# A nanobody interface with the flagellar protein FliT

The surface covered by the nanobody lay mainly on two helical stretches of FliT from Natronospira. One carried a small nonpolar patch of leucine, proline and alanine flanked by charged residues, and the other was largely polar and charged. All structures were computed, and every effect reported here rests on a model's assessment of the predicted interface rather than on measurement.

Target sequence: MAAVFEQEWLERLPLPRRALLERVAELQTEIAEAAAGGDWVRTSELERQRAGKLHQLYRNLDSLSGEEGEALAEVTRRLIEEDRALVDRVARERDRLGVELGSLRRGQRAVDAYTRHAEG

Starting nanobody (VHH, 124 residues): QVQLVESGGGLVQAGGSLKVSCAASGRTSSLAIMAWFRQAPGKEREFVSGITRAGSTLYADSVKGRFTISRDNTKNTVSLQMDSLKPEDTAVYYCAALSLSDDVNGEFNEQDYWGQGTQVTVSS

Predicted starting complex, target first:
């Protein structure tokens, strides 16, 4: 478990941006769970929501003080790391399920081959 | 669409305590922030306190240490416990909520949802 973002930087951000970061963290967990379950429609929907929240995070930058802007920059460095980790995790889950599906197909081909031999 | 309904306002003597509450109904799953604002006669509405769904809080300097905001995501309520009340805390207290829905073009709306307000009067 990680404090995804340093508390010092979070406390410098306006409440709406803190809320956006909290939602992004929730979405990352939900994405990982949906991918682990093979629910790729849900995974895609959640990824789109995460992208939307990230877009919102960077709107109206002129409204931020220098200190708030610095905090957002530091948080952004962490977000880049989290994004890479999430992409890797989703890719691993897709590969895992692909391997499982391949095993199911091999089983069906064996049944088909057996059936062909028995007929003929 | 969200409806906010405040309750708990009233008359209290200086130094006393009062708790105001706000119940949200409707599409409450998207409420990222719930907050309290107040407006005294002849003054502009001012921020008092806010709280995110995850529990991160913010307080106006004038109420820090005296007011405590809390949120129950299961009941979709936000409460403001007001201790050590002063006559200058007299105001109409408004519940507000901010949605971070993608359907709002990804922009924050300053006043997504507002309640009708509840009067708090602190007598000397």
């Amino acid at each position: 478990m990680a404090a995804v973002f340093e508390q010092e930087w979070l406390e410098r951000l306006p409440l709406p941006r803190r809320a956006l970061l909290e939602r992004v963290a929730e979405l990352q967990t939900e994405i990982a769970e949906a991918a682990a379950g093979g629910d790729w429609v849900r995974t895609s929907e959640l990824e789109r929501q995460r992208a939307g929240k990230l877009h919102q995070l960077y709107r109206n930058l002129d409204s931020l003080s220098g200190e708030e802007g610095e905090a957002l920059a530091e948080v952004t460095r962490r977000l880049i790391e989290e994004d890479r980790a999430l992409v890797d995790r989703v890719a691993r889950e897709r590969d895992r399920l692909g391997v499982e599906l391949g095993s199911l197909r091999r089983g069906q081909r064996a049944v088909d081959a057996y059936t062909r031999h028995a007929e003929g | 669409q969200v409806q906010l309904v405040e309750s708990g306002g009233g008359l209290v003597q200086a130094g006393g305590s009062l708790k105001v509450s706000c119940a949200a109904s409707g599409r409450t799953s998207s409420l990222a922030i719930m907050a309290w604002f107040r407006q005294a006669p002849g003054k502009e509405r001012e921020f008092v306190s806010g709280i995110t769904r995850a529990g991160s809080t913010l307080y106006a300097d004038s109420v820090k240490g005296r007011f405590t905001i809390s949120r129950d995501n299961t009941k979709n309520t936000v409460s403001l416990q007001m201790d050590s009340l002063k006559p200058e805390d007299t105001a109409v207290y408004y519940c507000a909520a901010l949605s971070l829905s993608d359907d709002v073009n990804g922009e924050f709306n300053e006043q997504d949802y507002w309640g009708q307000g509840t009067q708090v009067t602190v007598s000397s």

Residues are numbered sequentially along each chain, without an antibody numbering scheme. In the starting model, Ile33 of the binder's CDR1 loop lay against target Leu15, Pro16 and Ala19. From CDR2, Thr52, Ala54, Ser56 and Leu58 met target Leu15, Arg18, Ala19 and Glu22. From CDR3, Leu98, Leu100 and Asp102 reached target Pro16, Ala19, Leu20 and Lys53. Each trial changed the binder and was compared with the parent, meaning the best design up to that point.

## CDR3 and CDR2 at target Lys53 and Arg18

Trial 1 introduced L100K + S101D, and the parent was predicted to remain the better binder. Binder Leu100 had rested on target Ala19 and Leu20 and made a backbone hydrogen bond to Lys53, while binder Ser101 only grazed target Lys53 and Gln56. The variant could not be placed reliably on the target. A lysine may have been ill suited to a site bordered by nonpolar residues and another positive charge, but the effects of the two changes could not be separated.

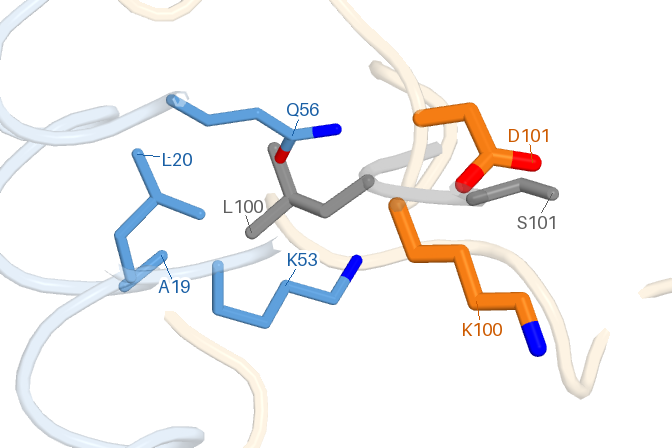
L100K + S101D near target Ala19, Leu20, Lys53 and Gln56, with old side chains in gray, new ones in orange and target residues in blue. Throughout, dashed lines are the polar contacts of just the one model drawn; the text follows the consensus of the predictions, so the two can differ.

In trial 2, S56F appeared in the model to impair binding. Ser56 in CDR2 had formed a hydrogen bond with target Arg18, and no dependable binding mode emerged with phenylalanine. The loss of the hydroxyl, the bulk of the ring, or both could have been responsible.

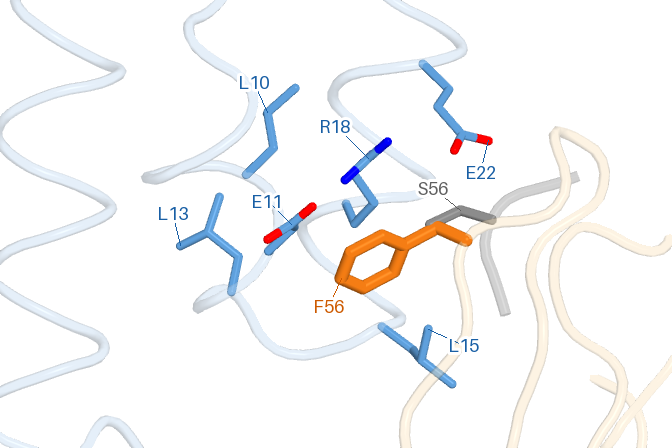
S56F with nearby target residues, including Leu15, Arg18 and Glu22.

The D102S form, in trial 3, was predicted to perform worse than the parent. Asp102 in CDR3 had made a salt bridge with target Lys53, and the arrangement of the complex became uncertain without it. Serine is shorter and uncharged, so the result suggested that this charge pair helped to anchor the loop.

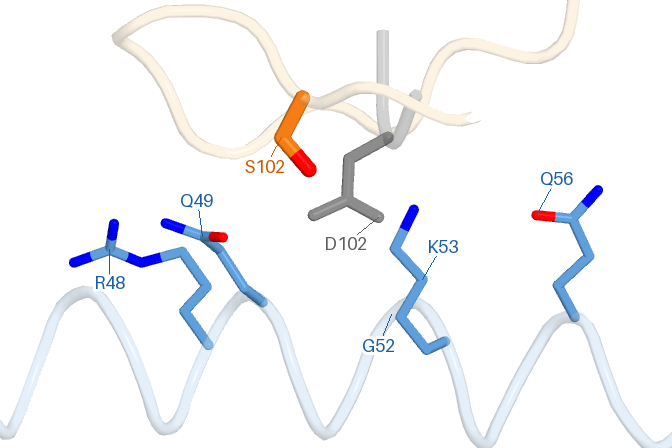
D102S beside target Arg48, Gln49, Gly52, Lys53 and Gln56.

## CDR2 along target Arg18 and Glu22

In trial 4, T57A probably raised the computed affinity above that of the parent. Binder Thr57 had only brushed target Arg18, whereas Ala57 formed a hydrogen bond to it through the backbone. Binder Ala54 also gained a backbone hydrogen bond to target Glu22. In CDR3, Leu98 lost its contact with target Pro16, and Leu100 lost its backbone bond to target Lys53. Removing the branched side chain may have let the CDR2 backbone settle closer to the helix. T57A was carried forward.

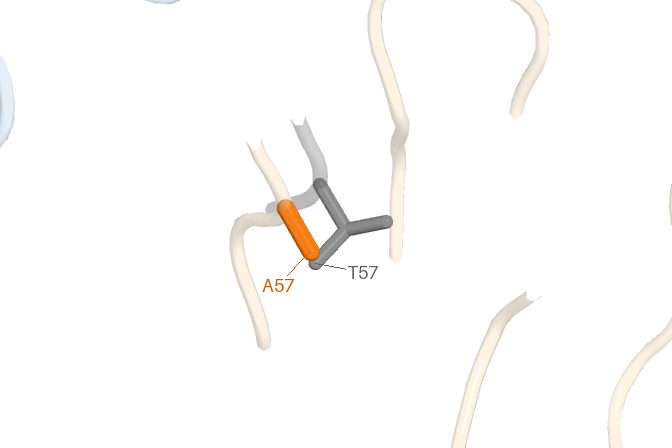
T57A, with no target residue close enough to be drawn.

Trial 5 combined T52R + F108N and left the parent by far the better predicted binder. Thr52 in CDR2 had packed against target Ala19 and Glu22 and was hydrogen-bonded to the latter. Phe108 in CDR3 had lain across target Gly52, Lys53 and Gln56. The model found no convincing placement for the variant. Although arginine can pair with glutamate, it may have been too long for the space that threonine filled; the accompanying change at position 108 left the cause open.

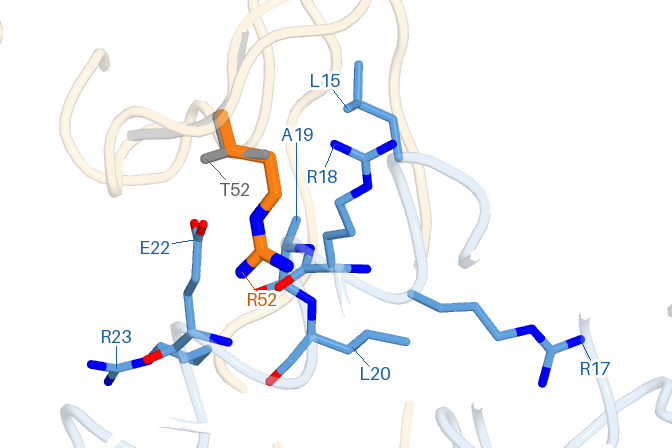
T52R, with the variant laid onto the earlier design's pose, among target residues including Arg18, Ala19, Glu22 and Arg23.

T52N, tested alone in trial 6, appeared to impair predicted binding severely. No reliable complex replaced the one in which binder Thr52 met target Ala19 and Glu22. Asparagine can also donate hydrogen bonds, so polarity alone seemed insufficient. The site probably suited threonine's compact shape, which offers a hydroxyl and a nonpolar methyl group side by side.

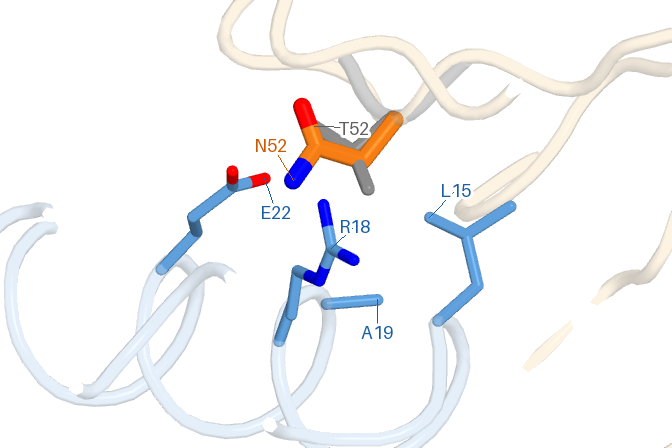
T52N, with the variant laid onto the earlier design's pose, near target Leu15, Arg18, Ala19 and Glu22.

## CDR3 near target Arg48 and Leu20

The V104P form of trial 7 performed better than the parent in the prediction. Binder Val104 had made only marginal contact with target Arg48, and Pro104 made no consistent contact with the target, so the contacts did not explain the gain. Proline restricts the backbone and may have favored a useful shape of CDR3. V104P joined T57A in the parent.

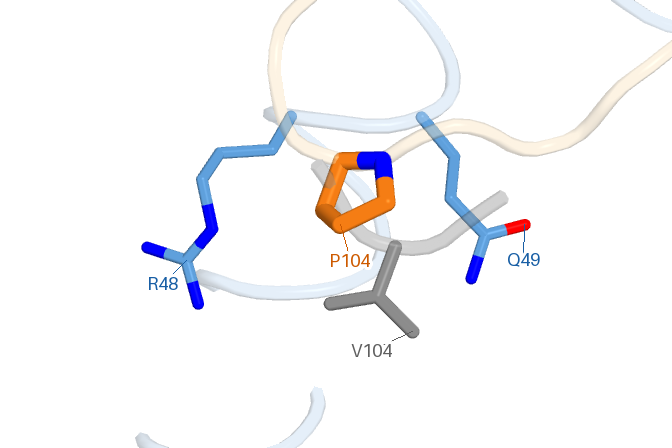
V104P near target Arg48 and Gln49.

With L100H, in trial 8, the computed affinity probably sank far below the parent's. Binder Leu100 had packed against both Ala19 and Leu20 of the target, while His100 kept only the contact with Leu20. A rigid, polar ring may have fitted this nonpolar spot poorly. Together with trial 1, the result argued against large polar side chains here.

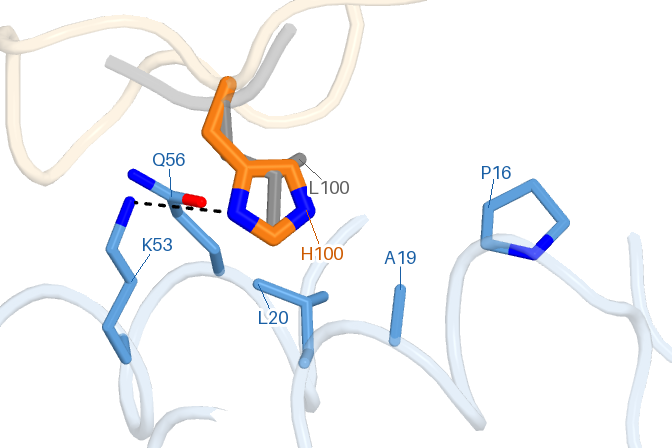
L100H beside target Pro16, Ala19, Leu20, Lys53 and Gln56.

## CDR1 and CDR2 around target Leu15 and Glu22

Trial 9 made the change R53L, and the parent was predicted to be much the better binder. Arg53 in CDR2 had been only in fleeting contact with target Glu22, yet the leucine variant had no well-defined position on the target. So light a contact did not account for the size of the loss. The arginine may have supported the loop's shape or supplied a favorable charge near the glutamate.

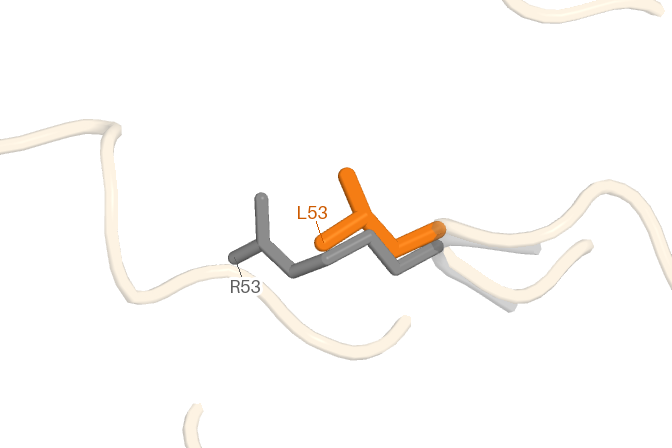
R53L, with no target residue near enough to be shown.

In trial 10, I33M appeared to weaken modelled binding sharply. Ile33 in CDR1 had covered target Leu15, Pro16 and Ala19, and with methionine the complex could not be modelled with confidence. Both side chains are hydrophobic, which pointed to shape as the likely cause: the short, branched isoleucine may have fitted the patch more snugly than a longer, flexible chain.

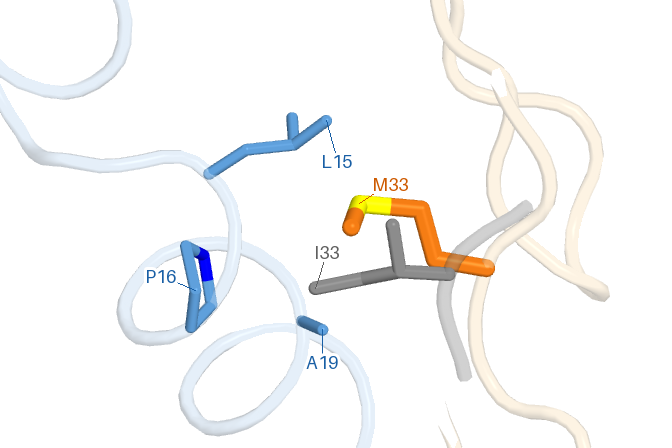
I33M facing target Leu15, Pro16 and Ala19.

The T52Y + S56T form, in trial 11, was predicted to perform far worse than the parent. Binder Thr52 and Ser56 had supplied hydrogen bonds to target Glu22 and Arg18, respectively. Both replacements kept a hydroxyl, but no trustworthy binding mode was obtained. Crowding by tyrosine would be consistent with the other results at position 52, although the effect of S56T alone remained unknown.

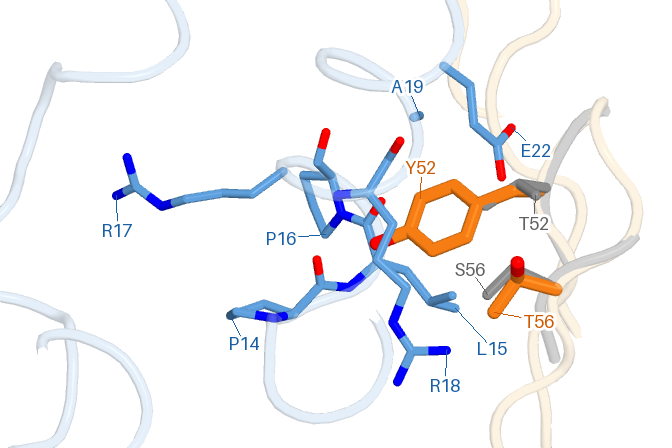
T52Y + S56T, with the variant laid onto the earlier design's pose, near target residues including Leu15, Arg18, Ala19 and Glu22.

G50I, in trial 12, probably brought the computed affinity far below that of the parent. Gly50 in CDR2 had sat just within reach of target Leu15, and the isoleucine variant was not docked with any certainty. Although it offered a nonpolar partner for the leucine, a branched side chain may have had no room there or may have displaced neighboring binder residues.

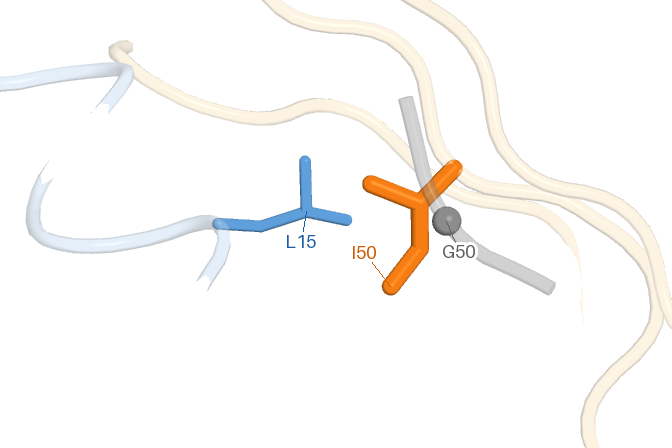
G50I next to target Leu15.

## Binder position 58 and the CDR3 face

Trial 13 paired L58G + L100T, and the variant was predicted to roughly match the parent. Leu58 in CDR2 had packed against target Leu15, whereas glycine only skimmed Leu15 and Arg18. In CDR3, Thr100 gave up the leucine's contacts with target Ala19 and Leu20 and lightly touched Lys53. Meanwhile, binder Asp102 gained a salt bridge to target Arg23 and a contact with Gln49, and binder Pro104 came to rest on target Arg48. These gains may have offset the lost packing, so neither leucine seemed indispensable in this combination. The parent was kept.

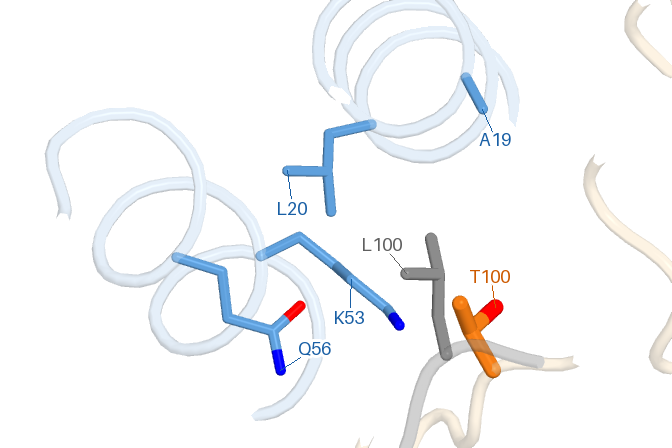
L100T near target Ala19, Leu20, Lys53 and Gln56.

In trial 14, L58D appeared to improve predicted binding. In place of the leucine's nonpolar contact with target Leu15, binder Asp58 formed a salt bridge with target Arg18. The position lay within reach of both residues, and pairing with the positive charge was probably worth more than the leucine's packing. L58D was carried forward.

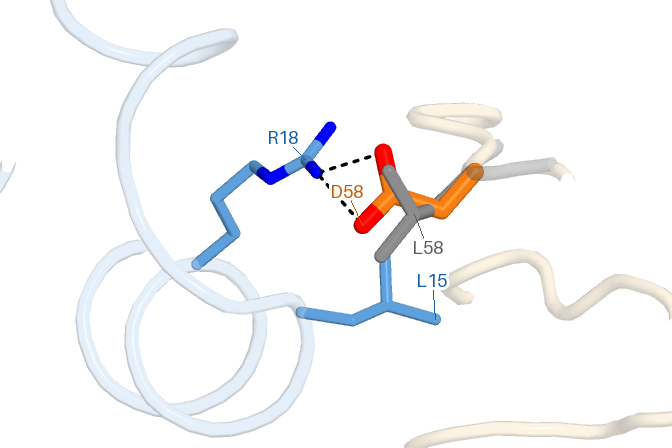
L58D with target Leu15 and Arg18.

The L98W + F108T form of trial 15 performed better than the parent in the model. Binder Leu98 had no persistent target contact by this stage, while Trp98 reached target Pro16, a plausible partner because proline stacks well on aromatic rings. Binder Phe108 had by then been lying against target Pro16, Leu20 and Gln56, and the smaller Thr108 met Gly52 instead.

Elsewhere in CDR3, Asp102 gained a salt bridge to target Arg23, and Pro104 packed against target Glu45 and made a backbone hydrogen bond to Arg48. Binder Leu100 lost its contact with target Ala19. The loop seemed to have reseated, with tryptophan taking over at Pro16, but neither change could be credited alone. Both entered the parent.

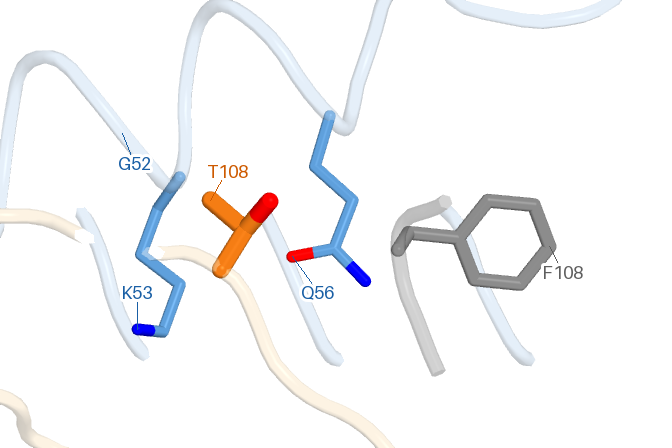
F108T, with the old binder laid onto the new pose, near target Gly52, Lys53 and Gln56.

## Binder positions 54 and 30 in CDR2 and CDR1

With A54G, in trial 16, the computed affinity probably stayed level with the parent's. Binder Gly54 lost the alanine's packing against target Glu22 but kept the backbone hydrogen bond to it, which suggested that the methyl group contributed little. The change was not adopted.

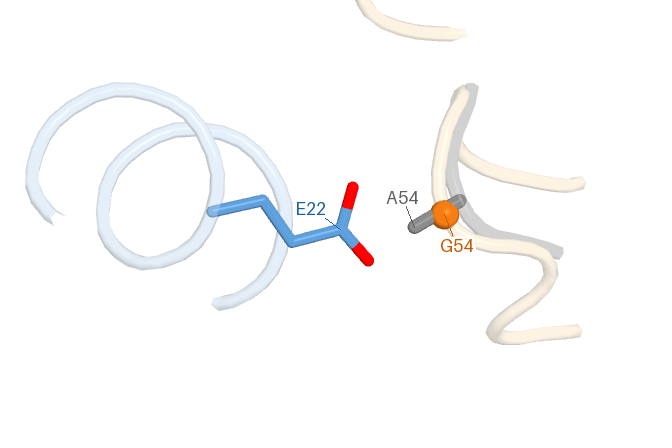
A54G beside target Glu22.

Trial 17 introduced S30N, and the variant was expected to bind about as well as the parent. Neither serine nor asparagine at this CDR1 position made lasting contact with the target, consistent with a neutral exchange of polar residues outside the interface. The parent was retained.

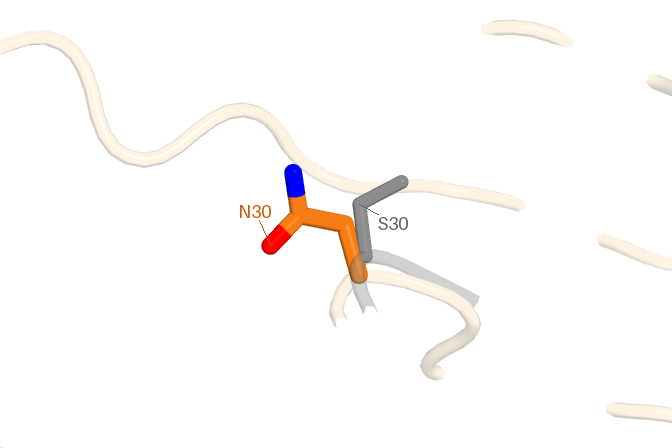
S30N, with no target residue close enough to appear.

## The resulting design and the preferences of the target

The best design was that of trial 15, carrying T57A + L58D + L98W + V104P + F108T. It was predicted to bind far better than the starting nanobody, and its interface was modelled with confidence.

Final sequence: QVQLVESGGGLVQAGGSLKVSCAASGRTSSLAIMAWFRQAPGKEREFVSGITRAGSADYADSVKGRFTISRDNTKNTVSLQMDSLKPEDTAVYYCAAWSLSDDPNGETNEQDYWGQGTQVTVSS

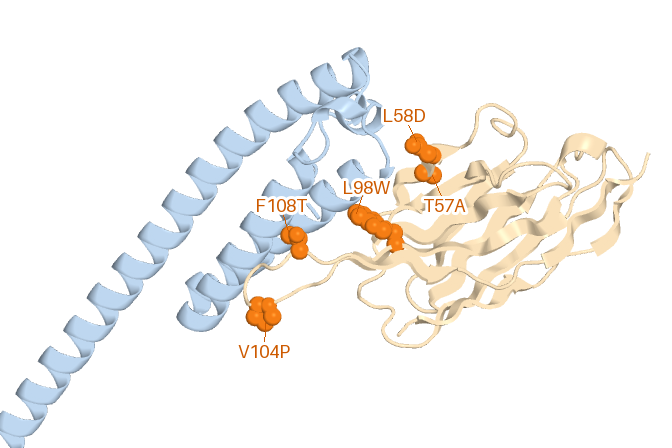
The whole final complex, with the target in pale blue, the binder in pale orange and the side chains that differ from the start as orange spheres.

On the first helical stretch, the predictions favored closely fitted side chains: branched Ile33 over target Leu15, Pro16 and Ala19, and Thr52 packing on Leu15 and Ala19 while hydrogen-bonding to Glu22. Target Arg18 was well served by a small hydroxyl at binder position 56 and a carboxylate at 58. Alanine was preferred to threonine at 57, and position 54 seemed to act mainly through its backbone.

In CDR3, the predictions favored an acidic residue at 102, bridging target Arg23 and Lys53, and proline at 104, which ended up against target Glu45 and Arg48. Tryptophan at 98, on target Pro16, was favored in combination with threonine at 108. Leucine suited position 100 beside target Leu20 and Lys53, although threonine was tolerated alongside L58G.

The predictions disfavored bulk at binder positions 50 and 56, methionine at 33, histidine at 100, and loss of the charged Arg53 or Asp102. Every variant that replaced Thr52 fared far worse. Overall, they favored preserving the compact fit of CDR1 and CDR2 while placing acidic side chains within reach of the target's Arg18, Arg23 and Lys53.